# Minibinder variants against an IPExxxVDY family protein

The starting design is a helical minibinder of 66 residues that rests against its target, an IPExxxVDY family protein, mainly through helices 2 and 3 and the loop between them.

Target sequence: MGMLTTHKISADLYDDSFSLIAIHCDLEDYAITYAINSTCGLYLKRMKKDLHLNENMSFSVFDWDDEMNDVYWTLISNKCEIEEEIPSVGLFENNISRRTDYLVKERKEVDYFLKVDAADETLFSQKINSINQIAKVITAYPLETQNLKSKRNLIF

Starting design: SEELIELGERAAAVVEERFGPEKAAQLRRRYELILEGNARPSDIKERLKRMLAYNFGKDVVREVLN

The two are predicted to dock like this:
């Protein structure tokens, strides 16, 4: 079913369909990526560039073109930390303000997204189960994309 | 590849003319991310089409790729 559908939809090259897994995990991007590669058999590697929403907001991205299975995998950080020095008046030292910005603002609780571009979604549930087996992962679950206000930030 | 670079420049020029320099800069940053990733060349072209169609419309895709 999916393979025939894929061949038919060449005219739907503008289709924004992809599967998204939300991951709650306190590990740094490098560590969670290693854990996902080990547990799920993926080969994610950090891209040479980050995903930039503007000059001050950048998010780490790891990807893998799994040509054998015709799947493209992308792990994306949802959070970026920004430090700002705020000048003080008078005798006080300058204050440092720390702000967290989000790739998907309506889902601030999510630490990482695993984006899955595939014609066949039969392994989707298996990968979610595998990610949930990682000791440092709090939870992972499928996230519907059609209702995300920030969906355009995931189109790449 | 030289073809993919030229394609990105043409897309940015069309977007800049129709939507302004800020939108063109956003497109350039997103496309550079894809170029520096691990996608196959054929997938890079399709992902540019998807970005253009979703953000700017199908008529922009036709203008860039005609």
């Amino acid at each position: 079913m999916g393979m025939l559908t894929t061949h038919k939809i060449s005219a739907d090259l503008y289709d924004d369909s992809f599967s998204l897994i939300a991951i709650h995990c306190d590990l740094e991007d490098y560590a969670i990526t290693y854990a996902i590669n080990s547990t799920c058999g993926l080969y994610l590697k950090r891209m040479k560039k980050d995903l930039h929403l503007n000059e001050n907001m950048s998010f780490s991205v790891f990807d893998w073109d799994d040509e054998m299975n015709d799947v493209y995998w992308t792990l994306i950080s949802n959070k970026c930390e920004i430090e700002e020095e705020i000048p003080s008046v008078g005798l006080f030292e300058n204050n440092i303000s720390r702000r967290t910005d989000y790739l998907v603002k309506e889902r601030k609780e999510v630490d990482y997204f695993l984006k899955v571009d595939a014609a066949d979604e039969t392994l989707f549930s298996q990968k979610i189960n595998s990610i949930n087996q990682i000791a440092k992962v709090i939870t992972a679950y499928p996230l519907e994309t059609q209702n995300l206000k920030s969906k355009r930030n995931l189109i790449f | 590849s030289e073809e993919l670079i030229e394609l990105g420049e043409r897309a940015a020029a069309v977007v800049e003319e129709r939507f302004g320099p800020e939108k063109a800069a956003q497109l350039r940053r997103r496309y550079e991310l894809i170029l520096e990733g691990n996608a196959r060349p054929s997938d890079i072209k399709e992902r540019l089409k998807r970005m253009l169609a979703y953000n700017f419309g199908k008529d922009v895709v036709r203008e860039v790729l005609n």

Binder helix 2 lies along the target's M47 to H52 stretch and reaches its C-terminal residues I155 and F156. The following loop meets an acidic patch around target D63 and D65. Helix 3 runs past target Y72, D117 and the C-terminus, and helix 4 touches target Y14. All structures and outcomes here are computational predictions, assessed at the interface, and none is measured. Each design makes one replacement in the incumbent, the best design up to that point.

1. Against the starting design, R50A is predicted to make a far poorer binder. In helix 3, binder R50 forms a salt bridge with target D117. Alanine has neither the charge nor the reach to do this, and the variant cannot be placed reliably on the target. Loss of the charge pair is the likely cause, and R50 stays.

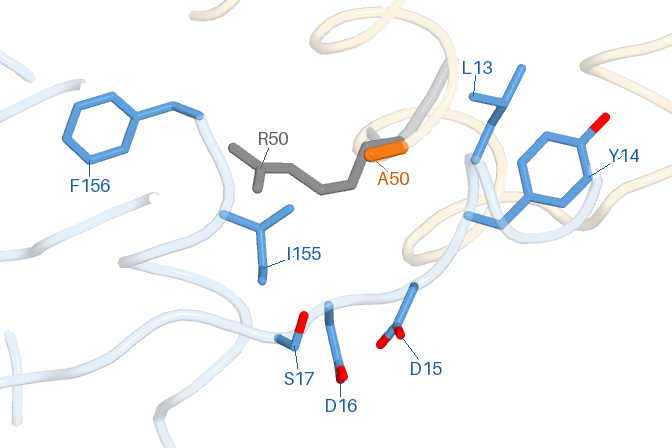
R50A overlaid on the earlier pose, with the old side chain gray, the new one orange and target residues, including D16, I155 and F156, blue. In every panel, a dashed line is a polar contact in that particular model; some don't hold up in repeat predictions, and the text doesn't count them.

2. After Y54Q, the binder is expected to lose affinity relative to the incumbent. Binder Y54, in helix 3, lies against target R152 and I155, whereas the glutamine variant has no dependable binding mode. A broad aromatic ring probably covers these side chains better than a flexible amide can. Tyrosine is kept.

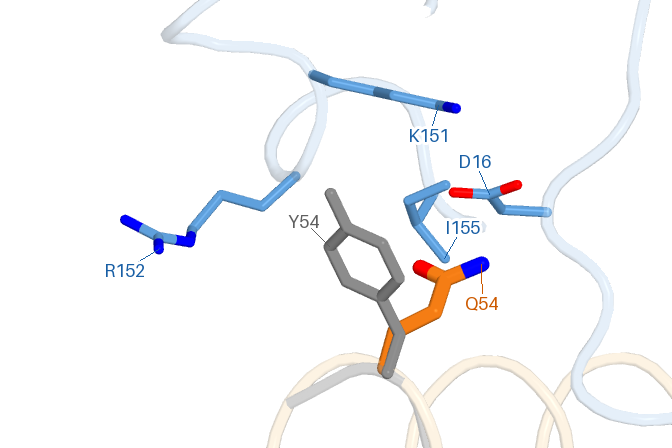
Y54Q overlaid on the earlier pose, with target D16, K151, R152 and I155.

3. With R50W, the modelled complex seems much more loosely bound. Tryptophan cannot reproduce the salt bridge from binder R50 to target D117, and the binder's placement becomes uncertain. A large neutral side chain fares badly here just as a small one does, which suggests that bulk is no substitute for charge. The incumbent stands.

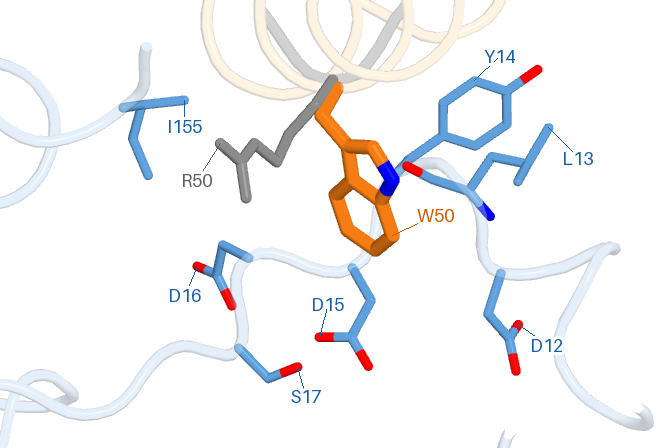
R50W overlaid on the earlier pose, with target D12 through S17 and I155.

4. With V61S, the binder is predicted to hold the target far less firmly. Binder V61, in helix 4, has no consistent contact with the target, yet the serine variant cannot be positioned with confidence. The contacts do not explain this. Valine may help the binder's own helices pack together, and it is retained.

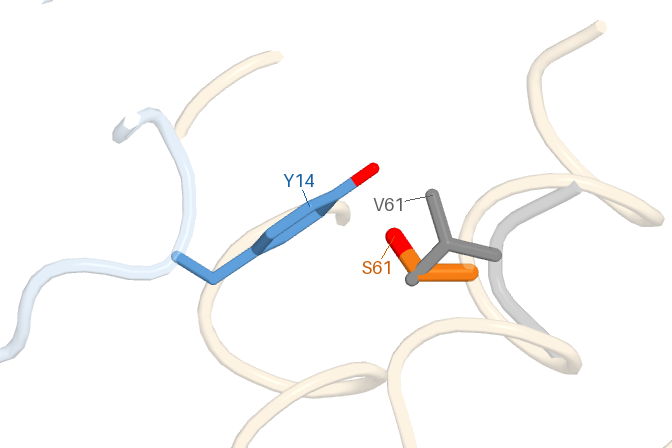
V61S overlaid on the earlier pose, with target Y14.

5. The E36S design is computed to bind more strongly than the incumbent. Binder E36, in helix 2, rests against target K48 and K49. Serine preserves that packing and adds a hydrogen bond to the K49 backbone, while its own backbone bonds to that of K48. Binder L33 also gains contact with target D50. The short side chain may let the chains approach closely enough for these bonds, outweighing the loss of a negative charge near the lysines. E36S is carried forward.

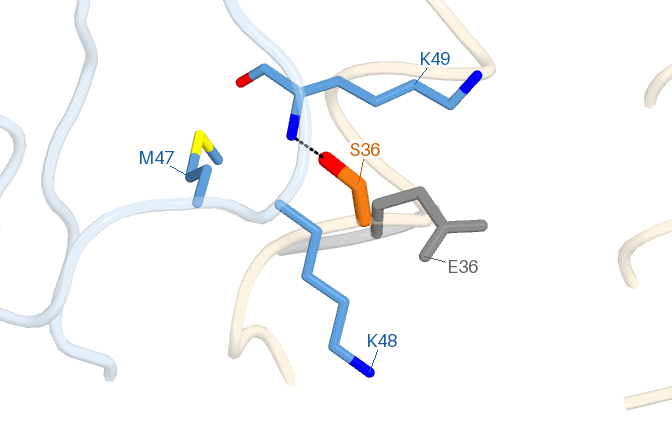
E36S with target M47, K48 and K49.

6. Once R47F is made, the binder is expected to grip the target far more loosely than the incumbent does. Binder R47, in helix 3, contacts target Y72, forms a salt bridge with D117 and donates a hydrogen bond to the F156 backbone, though it sits near the positive K115. Phenylalanine can supply neither polar interaction, and no reliable pose emerges. Those bonds apparently outweigh any repulsion, so R47 stays.

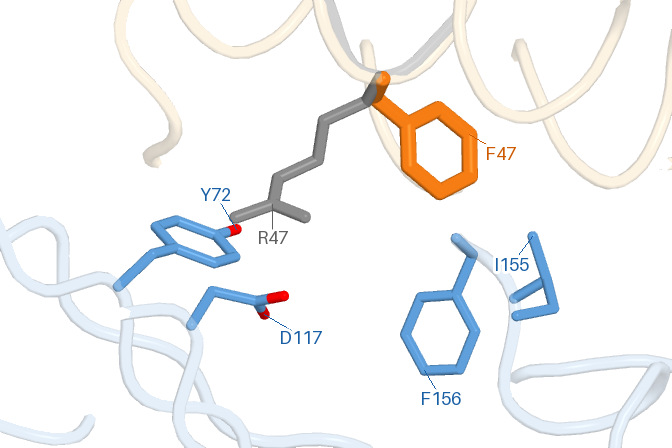
R47F overlaid on the earlier pose, with target Y72, D117, I155 and F156.

7. Against the incumbent, R47M is predicted to give a much poorer binder. Methionine is long and flexible like arginine, but lacks the guanidinium group that engages target D117 and the F156 backbone. Its binding mode is also unresolved. Both replacements imply that hydrophobic packing alone is insufficient here, and arginine remains.

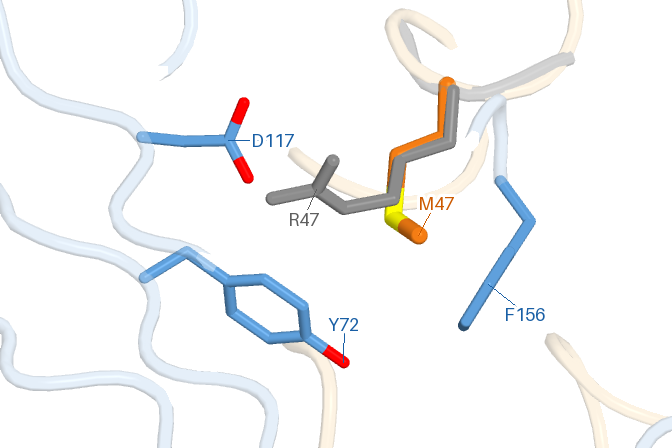
R47M overlaid on the earlier pose, with target Y72, D117 and F156.

8. After G57I, the binder shows a large loss in computed affinity. This binder loop position only grazes target Y14 with either residue. The pose shifts, however: binder L33 loses contact with target D50, and binder R47 loses both its salt bridge to target D117 and its proximity to K115. Glycine may allow a turn between helices 3 and 4 that a branched side chain distorts. G57 is kept.

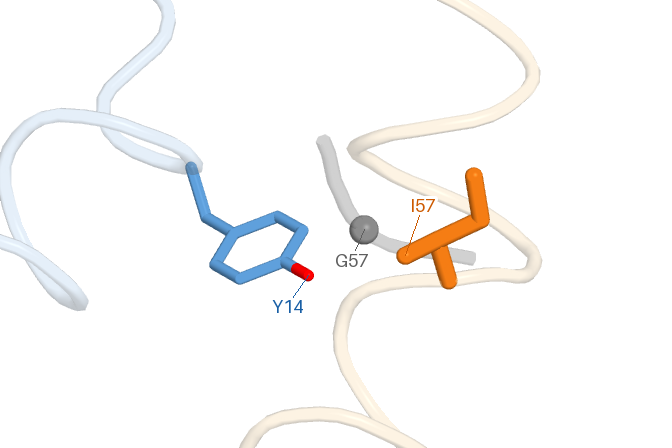
G57I with target Y14.

9. With S36Q, the predicted complex seems far more loosely bound. Glutamine still lies against target K48 and K49, but the hydrogen bonds to their backbone disappear. Binder R47 also loses its salt bridge to target D117, and binder M51 and A53 part from target I155 and Y14, respectively. Glutamate and glutamine both trail serine, which points to side-chain length as the problem. S36 stays.

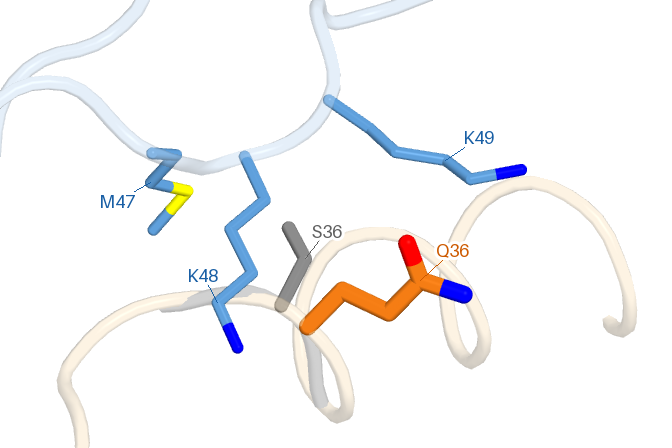
S36Q with target M47, K48 and K49.

10. With E32D, the binder is modelled as holding the target about as firmly as before. In helix 2, binder E32 packs against target K49 and forms a salt bridge with it, while the shorter aspartate hardly reaches it. Elsewhere, binder R50 gains contact with target I155. Either the salt bridge contributes little or the new packing offsets its loss. The replacement is not adopted.

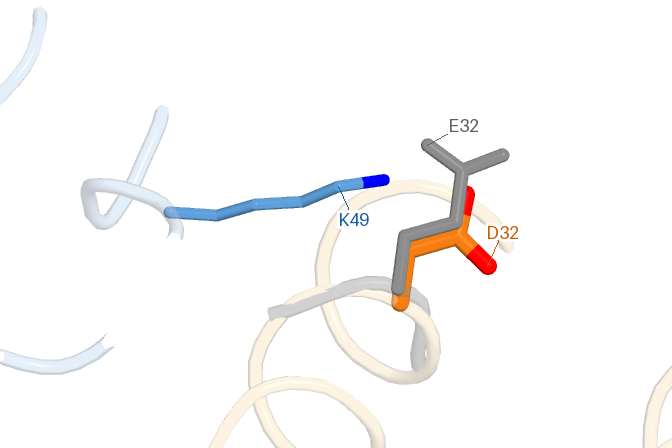
E32D with target K49.

11. The R30M design is predicted to bind much more weakly than the incumbent. From helix 2, binder R30 touches target L51 and F156 and hydrogen-bonds to the backbone of R152 and I155. Methionine cannot donate such bonds, and the variant finds no well-defined position. Arginine probably fastens the target's C-terminal segment, and it is retained.

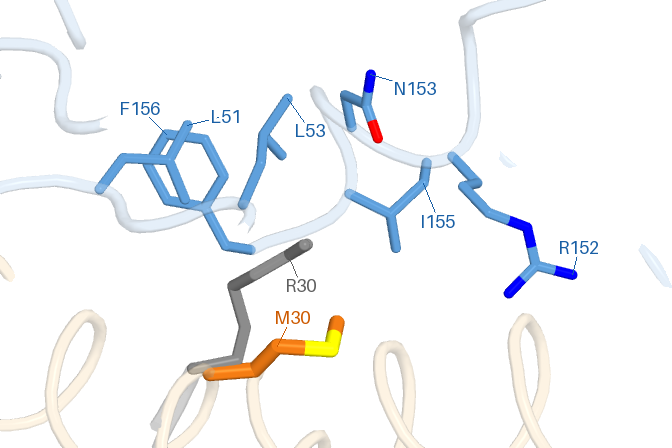
R30M overlaid on the earlier pose, with target residues including L51, R152, I155 and F156.

12. Once L33A is made, the binder's predicted grip is far looser than the incumbent's. Binder L33, in helix 2, nestles among target M47, K49, D50, L51 and F156. With alanine, the arrangement of the complex is uncertain. A methyl group presumably leaves much of this largely hydrophobic site unfilled. Leucine stays.

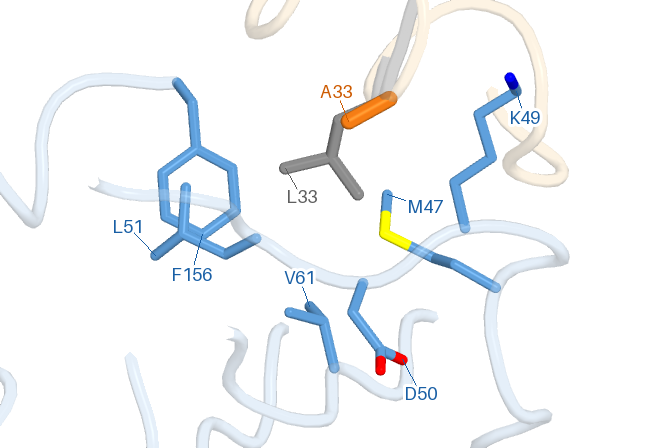
L33A overlaid on the earlier pose, with target residues including M47, K49, L51 and F156.

13. Compared with the incumbent, N38L is predicted to leave a far poorer binder. Binder N38, in the loop after helix 2, packs against target D63 and hydrogen-bonds to it through both backbone and side chain. Leucine keeps only the backbone bond, the pose moves, and binder L33 loses contact with target D50. The carboxylate appears to need a polar partner, and N38 is kept.

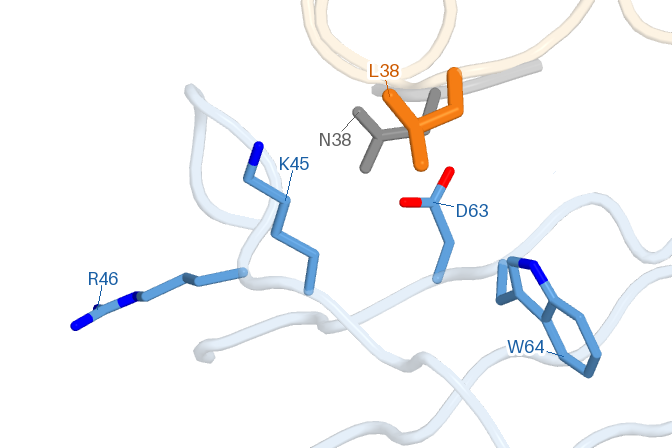
N38L with target K45, R46, D63 and W64.

14. After Q26F, the binder is expected to gain affinity over the incumbent. Binder Q26, in helix 2, makes no lasting contact with the target, but phenylalanine packs against target R152. Aromatic rings pair well with arginine side chains, which may account for the gain. It comes even though binder R30, L33 and M51 lose their packing with target F156, D50 and I155, respectively. Q26F joins E36S in the incumbent.

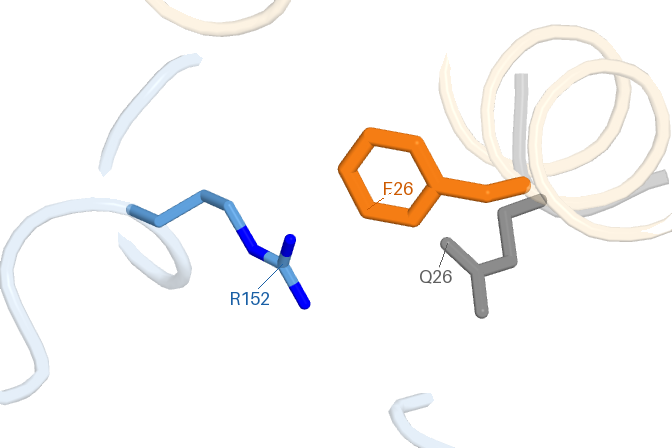
Q26F with target R152.

15. With K58G, the modelled complex seems about as tightly bound as before. Binder K58, in helix 4, leans on target Y14, and glycine has no consistent target contact. This suggests that the lysine's packing contributes little. The incumbent keeps K58.

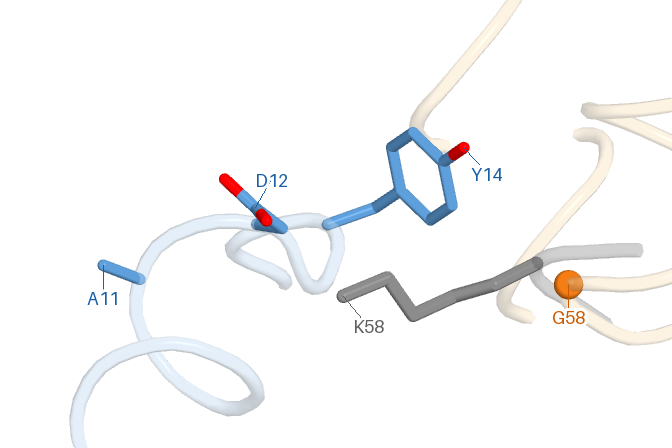
K58G with target A11, D12 and Y14.

16. With Y54D, the binder is predicted to hold the target much less firmly. The ring's packing against target R152 and I155 is lost. Although binder D54 makes a backbone hydrogen bond to target R152, it places a negative charge near target D16. Loss of the ring plausibly hurts both this design and Y54Q, with repulsion an added cost here. Y54 stays.

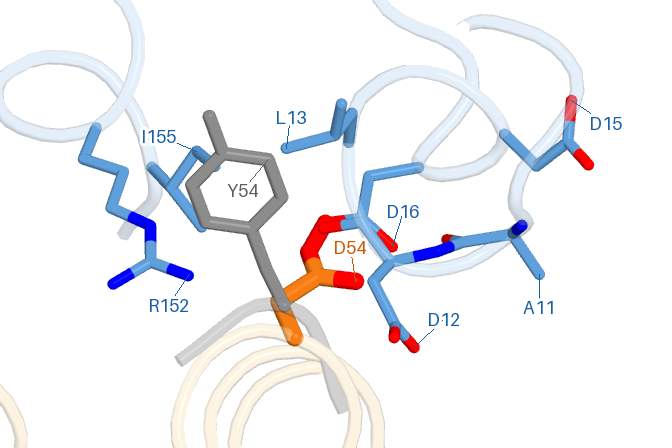
Y54D with target residues including D15, D16, R152 and I155.

17. The R40S design is computed to bind far more weakly than the incumbent. In the loop before helix 3, binder R40 forms salt bridges with target D65, E67 and D70, packs against D65 and E67, and bonds to D65 through its backbone. Serine maintains none of this, and the binder shifts on the target. A long, positive side chain seems to anchor the loop on the acidic patch, so R40 remains.

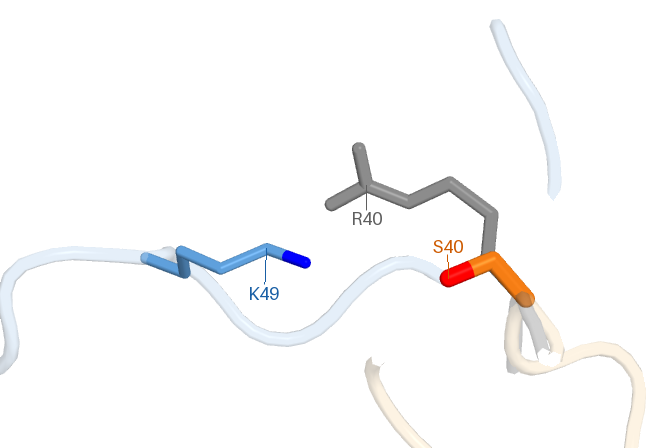
R40S with the earlier binder overlaid on the new pose, showing target K49.

18. Once D43R is made, the binder is expected to grip the target far more tightly than the incumbent does. Binder D43, in helix 3, sits near the similarly charged target D65. Arginine instead forms salt bridges with target D65 and D70 and packs against D65 and Y72. Turning repulsion into attraction is the likely source of the gain. Elsewhere, binder N38 gains packing against target K45 and a hydrogen bond to its backbone. Binder R50 moves away from target K115 and loses a bond to the F156 backbone, and binder A53 parts from target Y14. D43R is carried forward.

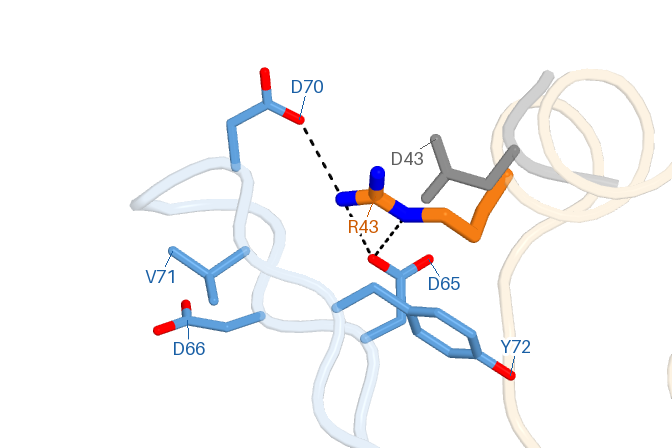
D43R with target D65, D66, D70, V71 and Y72.

The best design overall combines Q26F, E36S and D43R. It is predicted to bind far better than the starting design, and its interface is modelled with confidence.

Final design: SEELIELGERAAAVVEERFGPEKAAFLRRRYELILSGNARPSRIKERLKRMLAYNFGKDVVREVLN

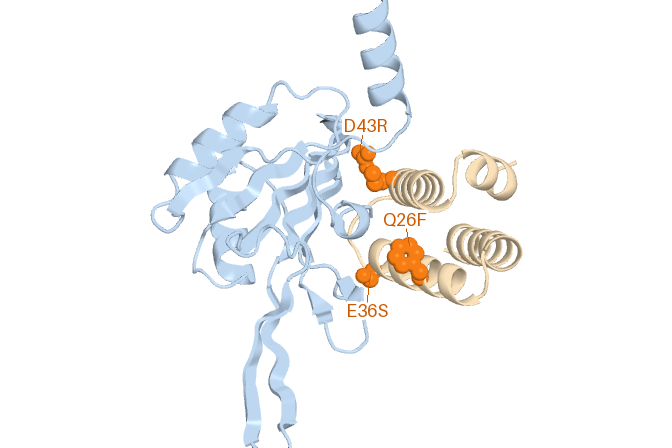
The whole final complex, with the target pale blue, the binder pale orange and the side chains changed by Q26F, E36S and D43R as orange spheres.

The predictions favor a binder that meets this target's acidic residues with arginine: binder R40 and R43 at the patch around target D65, and binder R47 and R50 at target D117. They also favor hydrogen bonds from binder R30 to the target's C-terminal backbone, from binder N38 to target D63, and from a short serine at binder position 36 to the backbone of target K48 and K49. For packing, they prefer leucine at binder position 33, among target M47, L51 and F156, and aromatic rings at binder positions 54 and 26 near target R152, although the F26 contact is not evident in the final model.

Binder positions 32 and 58 tolerate the replacements tried, while G57 and V61 are best retained despite making little or no target contact. The predictions disfavor acidic side chains facing target D65 or D16, neutral replacements for the anchoring arginines, long side chains at binder position 36, and loss of bulk at binder positions 33 and 54.